# Shaping a nanobody against a Colletotrichum siamense asparaginase

The site on this asparaginase from Colletotrichum siamense posed a problem of mixed chemistry. Its helices and loops placed leucine, isoleucine and aromatic side chains next to charged and polar groups. A binder had to cover greasy surface while leaving the polar groups either a partner or access to water.

Target sequence: MVNITSQILTSPSNKFSPDLLRDGLPRVDIVYSHTGSDGAIVRACVAAGARGIVSAGFGPGLGTPAEIAAFGEAIEDSNGQVTVVQSSRLGAGVVVDSKQHQKLGIIAGNDLNPQKARILLALCLANSWTHDQIRKTFELA

Starting nanobody (VHH) sequence: QVQLQESGGGLVQAGGSLRLSCAASGSSIDLDATGWYRQAPGKQREFVAISFGGVTHFAGSVKGRFTISRDNAKNTVYLQMNSLEPEDTAVYYCNVIDDESEYWGQGTQVTVSA

Backbone model:
Amino acid sequence: MVNITSQILTSPSNKFSPDLLRDGLPRVDIVYSHTGSDGAIVRACVAAGARGIVSAGFGPGLGTPAEIAAFGEAIEDSNGQVTVVQSSRLGAGVVVDSKQHQKLGIIAGNDLNPQKARILLALCLANSWTHDQIRKTFELA
Amino acid sequence: QVQLQESGGGLVQAGGSLRLSCAASGSSIDLDATGWYRQAPGKQREFVAISFGGVTHFAGSVKGRFTISRDNAKNTVYLQMNSLEPEDTAVYYCNVIDDESEYWGQGTQVTVSA
């Protein structure tokens, strides 16, 4: 069992959940990358039933080689039922241009921040869209 | 100061229709990721609908009766509510996510009489 301190749920001061995704949408988790990430959080999200994962990285990549492998495993082991979108917290843009990412089936989140990417992915999954439909939706967003 | 304002609420008879609007005052808040919630007296706020990037999702209780649309020129999001029932009576709120900020409107009352 891995340490999940980076996903601490806190009770906000207001009584309403601000998370638009909680009420009946497919589960999509955000994984924030850091130096030394080993993919354990990715595997935990899949084990918890995530239908989608947003990679919230710093810079142009998805994270460490171990994290990238974990994203690939999540996609392959689910026969494509888990969808992974790359995003970044560094401003509005994301630079994603890797044949490895395309071969693994990782969708570029382009200029969407992690929260917007999470919302869009959950909506796509709720509509039971194919991987190609989801990818095109992110290209147009 | 950016504020969201809902409008278009009111009293309507069962079977009737209303169109709610959600608009931002002040600076350029992006309404593309907009949700609608409602709260009846004494109950928790519940999800109604969400739209982002031209993709929508609705709570099961309103699916087929409610639709979302956007007027980009006016930077306004609409919730069209048809075939209203007394159980739809509530204060309706719009909610917008822009970057990592979340904004809520003040609410507009919808009352559906039998």

All structures and binding outcomes here were predicted computationally, and none was measured in an assay. Residues are numbered sequentially along each chain, not by an antibody scheme.

In the starting model, the binder's CDR2 lay across target Ile119, Leu120 and Leu123. Framework and CDR3 residues met the target's stretch from Pro18 to Asp23, and Asp30 in CDR1 formed a salt bridge with target Lys116. A script chose the mutations and applied each set to the best design so far, called the parent.

## 1. p.Ser51Trp and p.Phe52Leu

The predicted grip of the design with p.Ser51Trp and p.Phe52Leu loosened sharply. In the parent's CDR2, Ser51 only grazed target Leu123, while Phe52 rested against target Lys116, Ile119 and Leu120. The mutant could not be placed reliably, so its contacts were unknown. A bulky indole in place of serine may have distorted the loop, but this design could not separate the two mutations. Neither was kept.

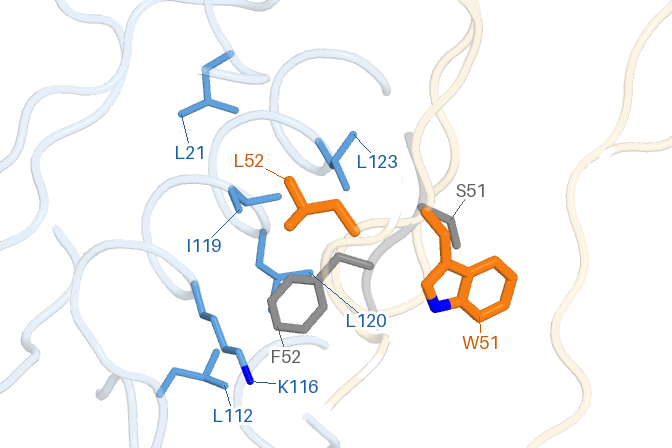
Binder p.Ser51Trp and p.Phe52Leu laid onto the parent's pose, with old side chains in gray, new ones in orange and target residues, including Lys116, Ile119, Leu120 and Leu123, in blue. Each close-up shows one of several predicted models, with close polar atoms joined by dashes; only those that persist from model to model count as bonds in the text.

## 2. p.His57Ile

For p.His57Ile, predicted affinity went down. His57 of CDR2 had sat against target Leu25 and Ala126, and the isoleucine design gave no dependable pose. Although both partners were nonpolar, the spot may have suited a flat ring capable of hydrogen bonding better than a branched hydrocarbon. His57 stayed.

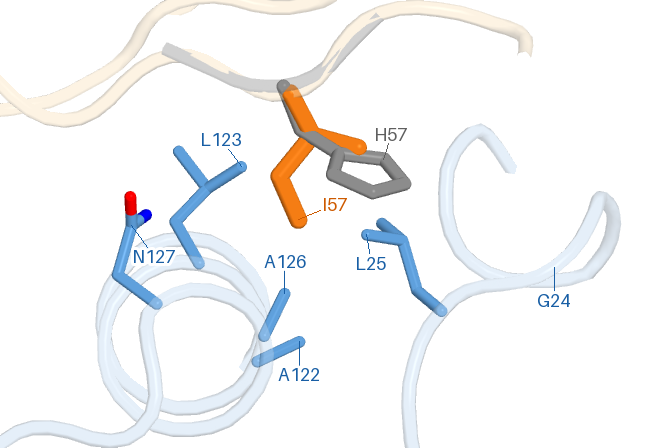
Binder p.His57Ile laid onto the parent's pose, near target Leu25, Ala126 and Asn127.

## 3. p.Ser101Gly

With p.Ser101Gly in place, modelled binding was about the same as for the parent. Neither residue at this CDR3 position made lasting contact with the target. The pose shifted, however, and binder Ile50, Asn95 and Ile97 all lost their packing against target Leu20, which suggested that those contacts contributed little. The parent was retained.

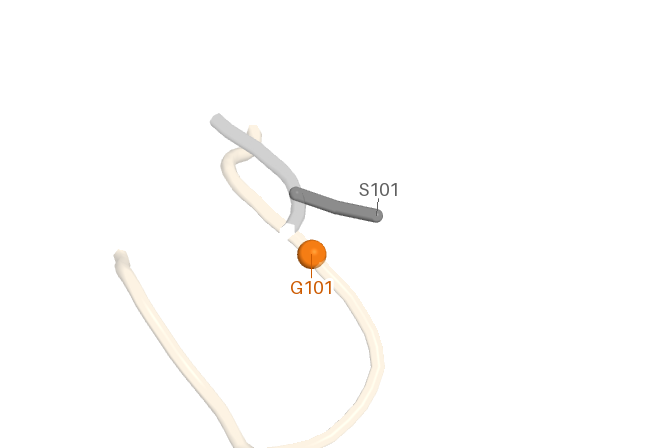
Binder p.Ser101Gly, with no target residue near enough to draw.

## 4. p.Ile29Val

The computed grip of the p.Ile29Val design neither tightened nor loosened. The mutation trimmed one carbon from a CDR1 side chain that had no steady hold on the target before or after, so there was little at the interface for it to change. It was not adopted.

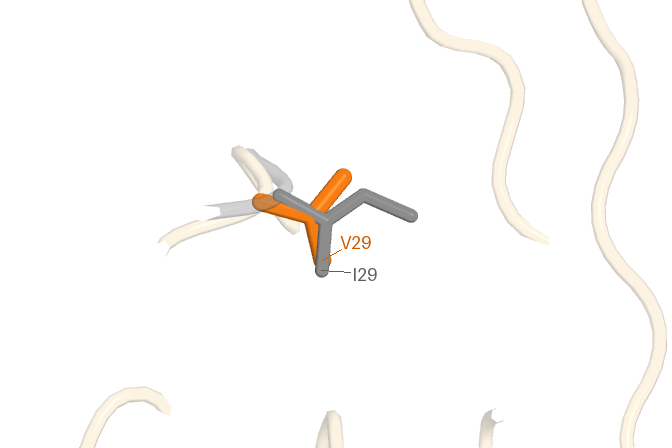
Binder p.Ile29Val, with the parent laid onto the new pose and no target residue in drawing range.

## 5. p.Phe52Leu

Predicted affinity went up with p.Phe52Leu alone. Binder Leu52 met the same target residues as the phenylalanine had: Lys116, Ile119 and Leu120. A smaller aliphatic side chain may have nested more easily between the two branched residues and the lysine's hydrocarbon stem.

The gain came even though binder Tyr37, Asn95 and Ile97 lost contact with target Leu20. It also pointed to the tryptophan as the likely trouble in design 1. This design became the parent.

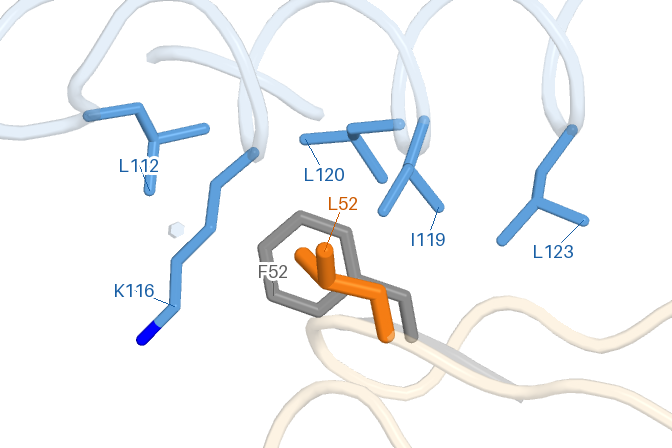
Binder p.Phe52Leu among target Leu112, Lys116, Ile119, Leu120 and Leu123.

## 6. p.Val55Ile

With p.Val55Ile, predicted binding roughly matched the parent's. Val55 of CDR2 had touched target Leu120, Leu123 and Trp129, and isoleucine kept only the latter two. Elsewhere, binder Ala33 reached target Lys116, and binder His57 traded its packing against target Ala126 for a hydrogen bond to the backbone of target Asp23. These gains and losses appeared to cancel, and Val55 stayed.

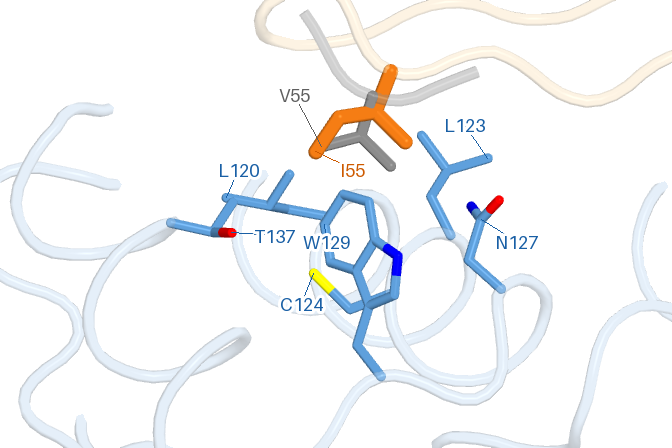
Binder p.Val55Ile beside target Leu120, Leu123 and Trp129.

## 7. p.Leu52Glu

The modelled grip of the p.Leu52Glu design loosened greatly. Binder Leu52 had covered target Lys116, Ile119 and Leu120, whereas glutamate yielded no trustworthy pose. A carboxylate could in principle pair with the lysine, but it would probably have had to shed its water against nonpolar side chains to sit there. The mutation was discarded.

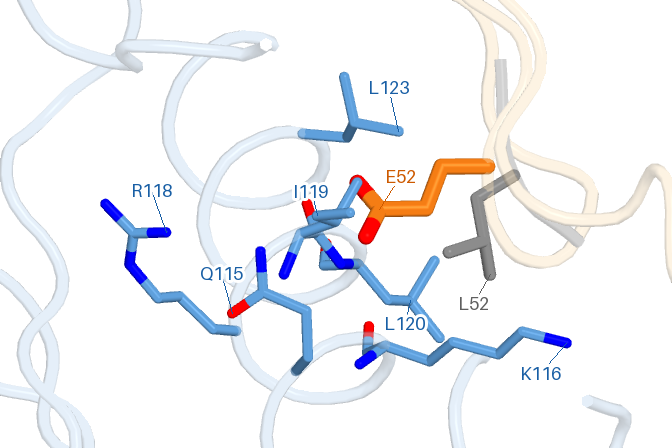
Binder p.Leu52Glu laid onto the parent's pose, near target Lys116, Arg118, Ile119 and Leu120.

## 8. p.Asp30Tyr and p.Leu52Thr

For p.Asp30Tyr with p.Leu52Thr, predicted affinity fell steeply. Tyrosine removed the charge that binder Asp30 had paired with target Lys116. Threonine offered a shorter, more polar side chain where leucine had lain against target Lys116, Ile119 and Leu120. No reliable pose emerged, and either mutation or both could have been responsible. The parent was unchanged.

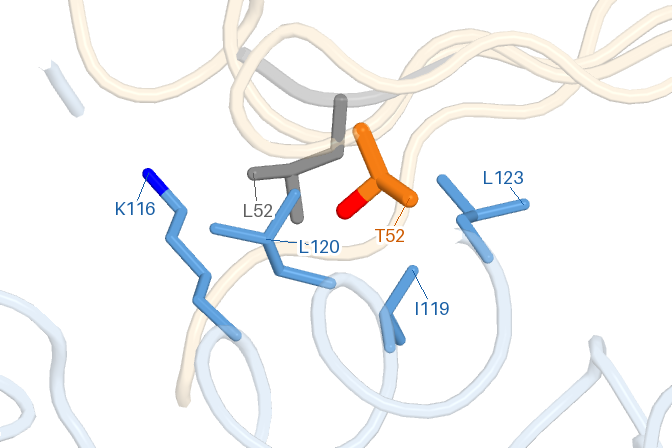
Binder p.Leu52Thr laid onto the parent's pose, facing target Lys116, Ile119, Leu120 and Leu123.

## 9. p.Ile50Val

With p.Ile50Val in place, computed binding was weaker than for the parent. Ile50 of CDR2 had only brushed target Leu25, Ile119 and Leu123. In a shifted pose, valine settled against target Leu20 and Leu123, and binder Ile97 also regained Leu20. The added contacts did not explain the decline, though they again suggested that reaching target Leu20 was worth little. Ile50 was kept.

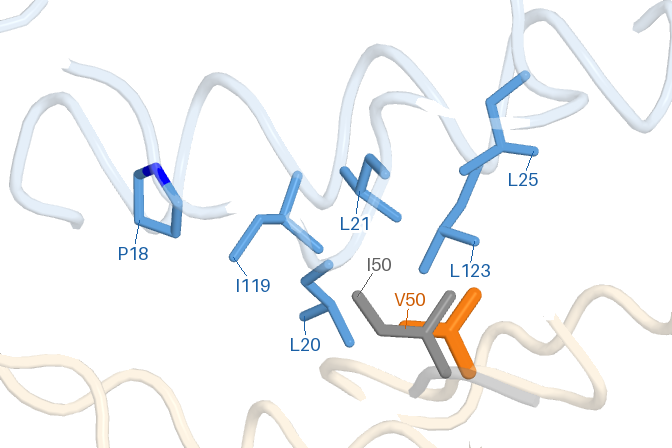
Binder p.Ile50Val with target Leu20, Leu25, Ile119 and Leu123.

## 10. p.Val55Leu and p.Asp99His

The predicted grip loosened when p.Val55Leu and p.Asp99His were combined. Binder Val55 had fitted against target Leu120, Leu123 and Trp129, while Asp99 of CDR3 lightly touched target Asn113 and Gln115. The mutant's placement was too uncertain to assign contacts. An altered shape at position 55 and a lost negative charge at position 99 were both plausible causes. Neither mutation was carried forward.

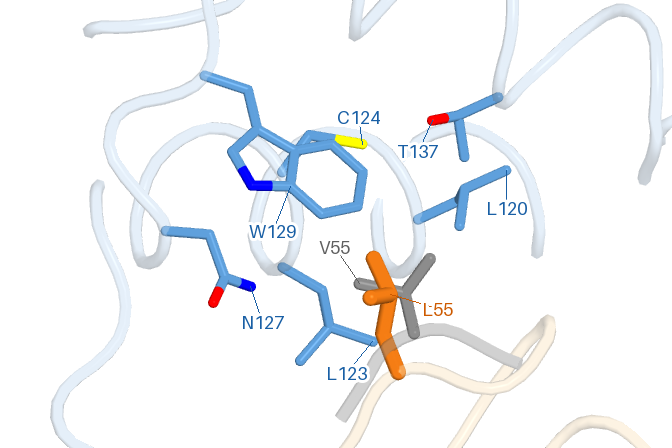
Binder p.Val55Leu near target Leu120, Leu123, Asn127 and Trp129.

## 11. p.Leu52Lys

The mutation p.Leu52Lys sent predicted affinity far down. The leucine's contacts with target Lys116, Ile119 and Leu120 gave way to a complex with no well-defined pose. Repulsion from target Lys116 may have contributed, but glutamate had also fared badly, so the simpler inference was that this patch disfavored a buried charge of either sign. Leu52 remained.

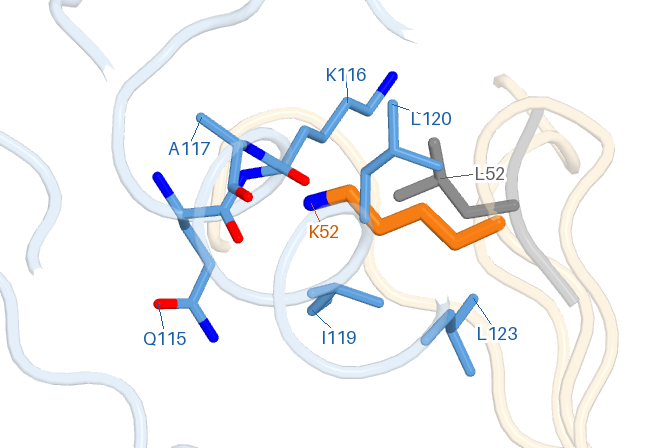
Binder p.Leu52Lys laid onto the parent's pose, next to target Lys116, Ile119 and Leu120.

## 12. p.Ser51Met and p.Glu100Asp

With p.Ser51Met and p.Glu100Asp, binding was predicted to be much weaker than for the parent. Binder Ser51 had made only glancing contact with target Leu123, binder Glu100 had no lasting partner, and the mutant could not be positioned with confidence. As in design 1, a larger residue at position 51 accompanied a large loss. That hinted at a need for a small side chain, although neither design isolated it. Both mutations were dropped.

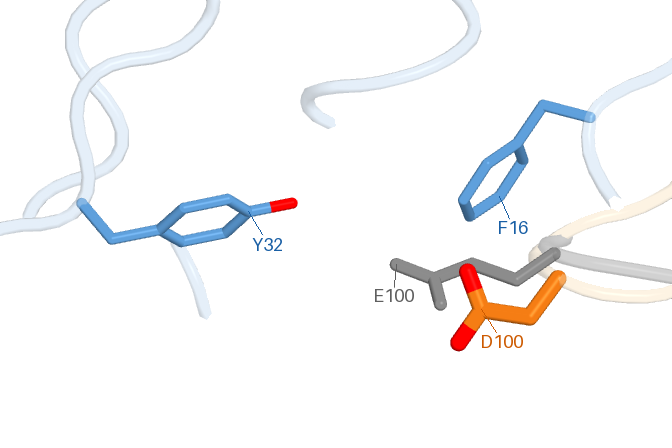
Binder p.Glu100Asp laid onto the parent's pose, with target Phe16 and Tyr32.

## 13. p.Gly53Leu

The modelled grip of the p.Gly53Leu design tightened. Gly53 of CDR2 had made no steady contact, whereas leucine reached Leu112 and Ala141 in the target's loops. It probably extended the buried nonpolar surface next to binder Leu52. Binder Asp32 also gained a salt bridge to target Lys116. This design, carrying Leu52 and Leu53, became the parent.

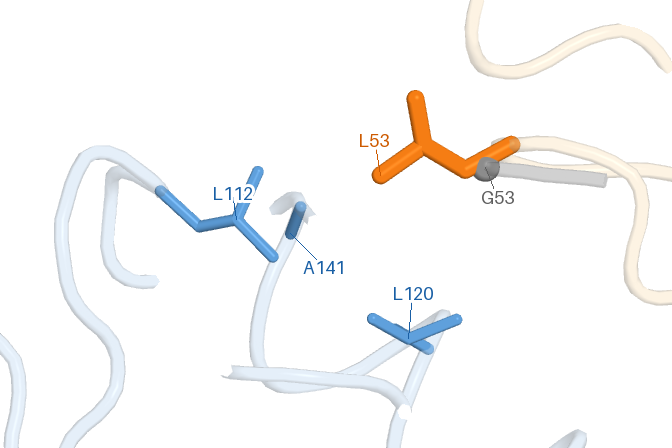
Binder p.Gly53Leu with target Leu112, Leu120 and Ala141.

## 14. p.Ile29Val and p.Ser101Gly

For p.Ile29Val together with p.Ser101Gly, predicted affinity rose. Binder position 29 still had no lasting contact, and Gly101 merely skimmed target Phe16 where serine had had no steady partner. The pose shifted, however. Binder Leu31 gained a backbone hydrogen bond with target Lys116, binder Ala33 met target Ile119, and binder Asp30 lost its salt bridge to the lysine.

Each mutation alone had made little difference to the starting design. The benefit therefore seemed indirect, and may have depended on the pairing or on the leucines now in CDR2. Both mutations passed into the new parent.

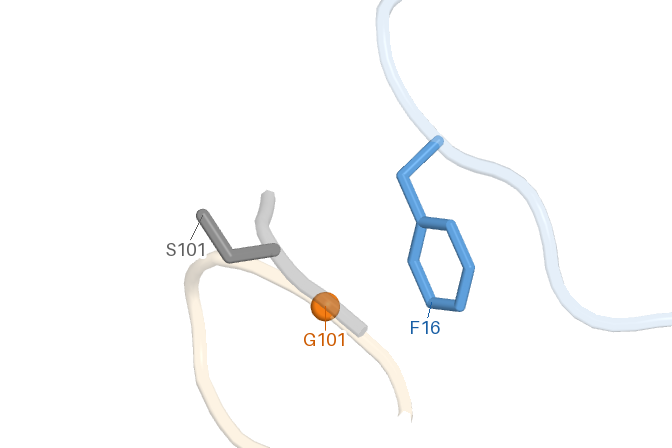
Binder p.Ser101Gly beside target Phe16.

## 15. p.Phe58Tyr

With p.Phe58Tyr in place, expected binding stayed near the parent's level. Neither ring at this CDR2 position engaged the target steadily, so the added hydroxyl apparently found no partner there. Phe58 was retained.

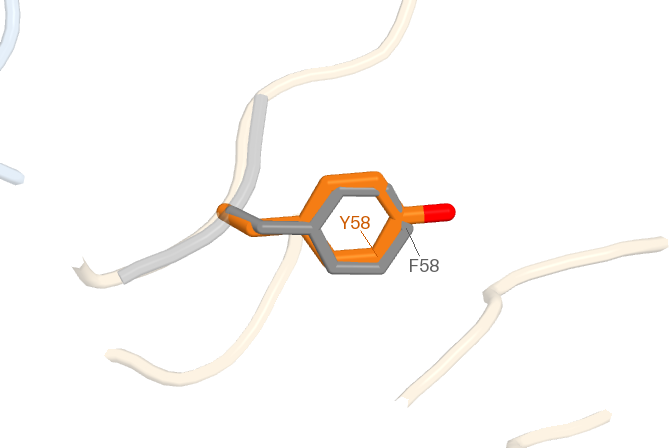
Binder p.Phe58Tyr, with no target residue close enough to show.

## 16. p.Glu100Asn

The predicted grip of the p.Glu100Asn design was essentially unchanged. Neither glutamate nor asparagine at this CDR3 position held a lasting target contact, which suggested that the negative charge was dispensable. The mutation was not taken forward.

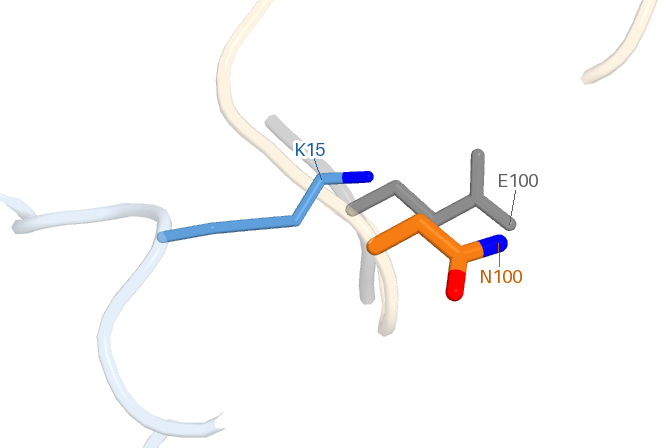
Binder p.Glu100Asn near target Lys15.

## 17. p.Ser28Asn

Computed affinity stayed about flat for p.Ser28Asn. One small polar residue replaced another in CDR1, and neither made steady contact with the target. Both were probably satisfied by water. The parent kept Ser28.

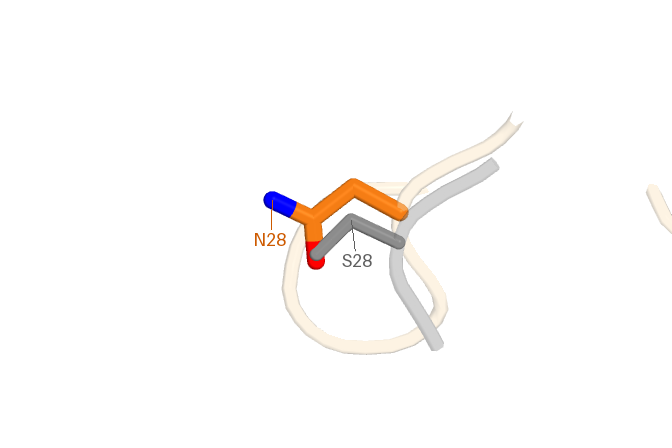
Binder p.Ser28Asn, with no target residue within drawing distance.

## 18. p.Asp99Pro

With p.Asp99Pro, modelled binding was far weaker than for the parent. In this parent, Asp99 of CDR3 formed a hydrogen bond to target Asn113 and a salt bridge with target Lys116. Proline's side chain could supply neither and only grazed target Asn113 and Gln115.

The losses extended to CDR1, where Leu31 and Asp32 let go of target Lys116 and Ala33 left target Ile119. Removing the carboxylate, constraining the backbone, or both may have undone a polar network shared by the two loops. Asp99 was kept.

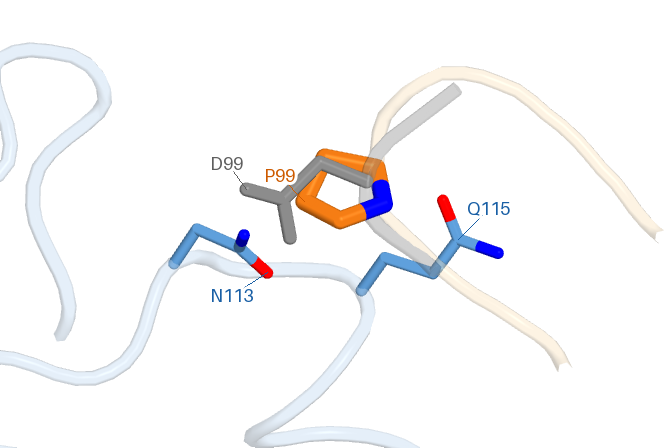
Binder p.Asp99Pro near target Asn113 and Gln115, with the parent laid onto the new pose.

## The resulting nanobody

Design 14 was the best overall, carrying p.Ile29Val, p.Phe52Leu, p.Gly53Leu and p.Ser101Gly. Its predicted binding was far better than that of the starting design, and its interface was modelled with moderate confidence.

Final sequence: QVQLQESGGGLVQAGGSLRLSCAASGSSVDLDATGWYRQAPGKQREFVAISLLGVTHFAGSVKGRFTISRDNAKNTVYLQMNSLEPEDTAVYYCNVIDDEGEYWGQGTQVTVSA

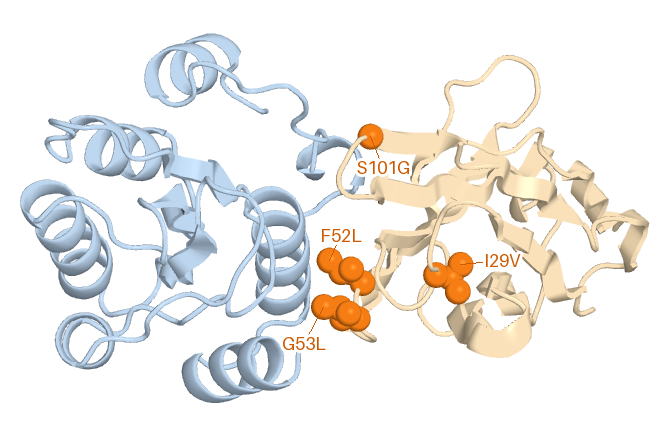
The whole final complex, with the target in pale blue, the binder in pale orange and side chains that differ from the start as orange spheres.

## What the predictions favored

The predictions favored an aliphatic core in the binder's CDR2. Leu52 covered target Lys116, Ile119 and Leu120, and Leu53 reached target Leu112 and Ala141. Valine or isoleucine at position 55 served against target Leu123 and Trp129. Isoleucine was preferred to valine at position 50, and histidine to isoleucine at position 57, where it met target Leu25 and Ala126 and hydrogen-bonded to the backbone of target Asp23.

Beside that core, the favored model surrounded target Lys116 with polar partners: the carboxylates of binder Asp32 and Asp99, and a backbone hydrogen bond from binder Leu31. Binder Val29 and Gly101 helped when introduced together on the leucine-bearing parent, while the single mutations at positions 28, 58 and 100 changed little.

The predictions argued most clearly against either charge at binder position 52 and proline at position 99, and more tentatively against bulk at position 51. Extra packing against target Leu20 brought no evident benefit. The better designs kept nonpolar side chains on the surface around target Leu120 and acidic ones within reach of target Lys116.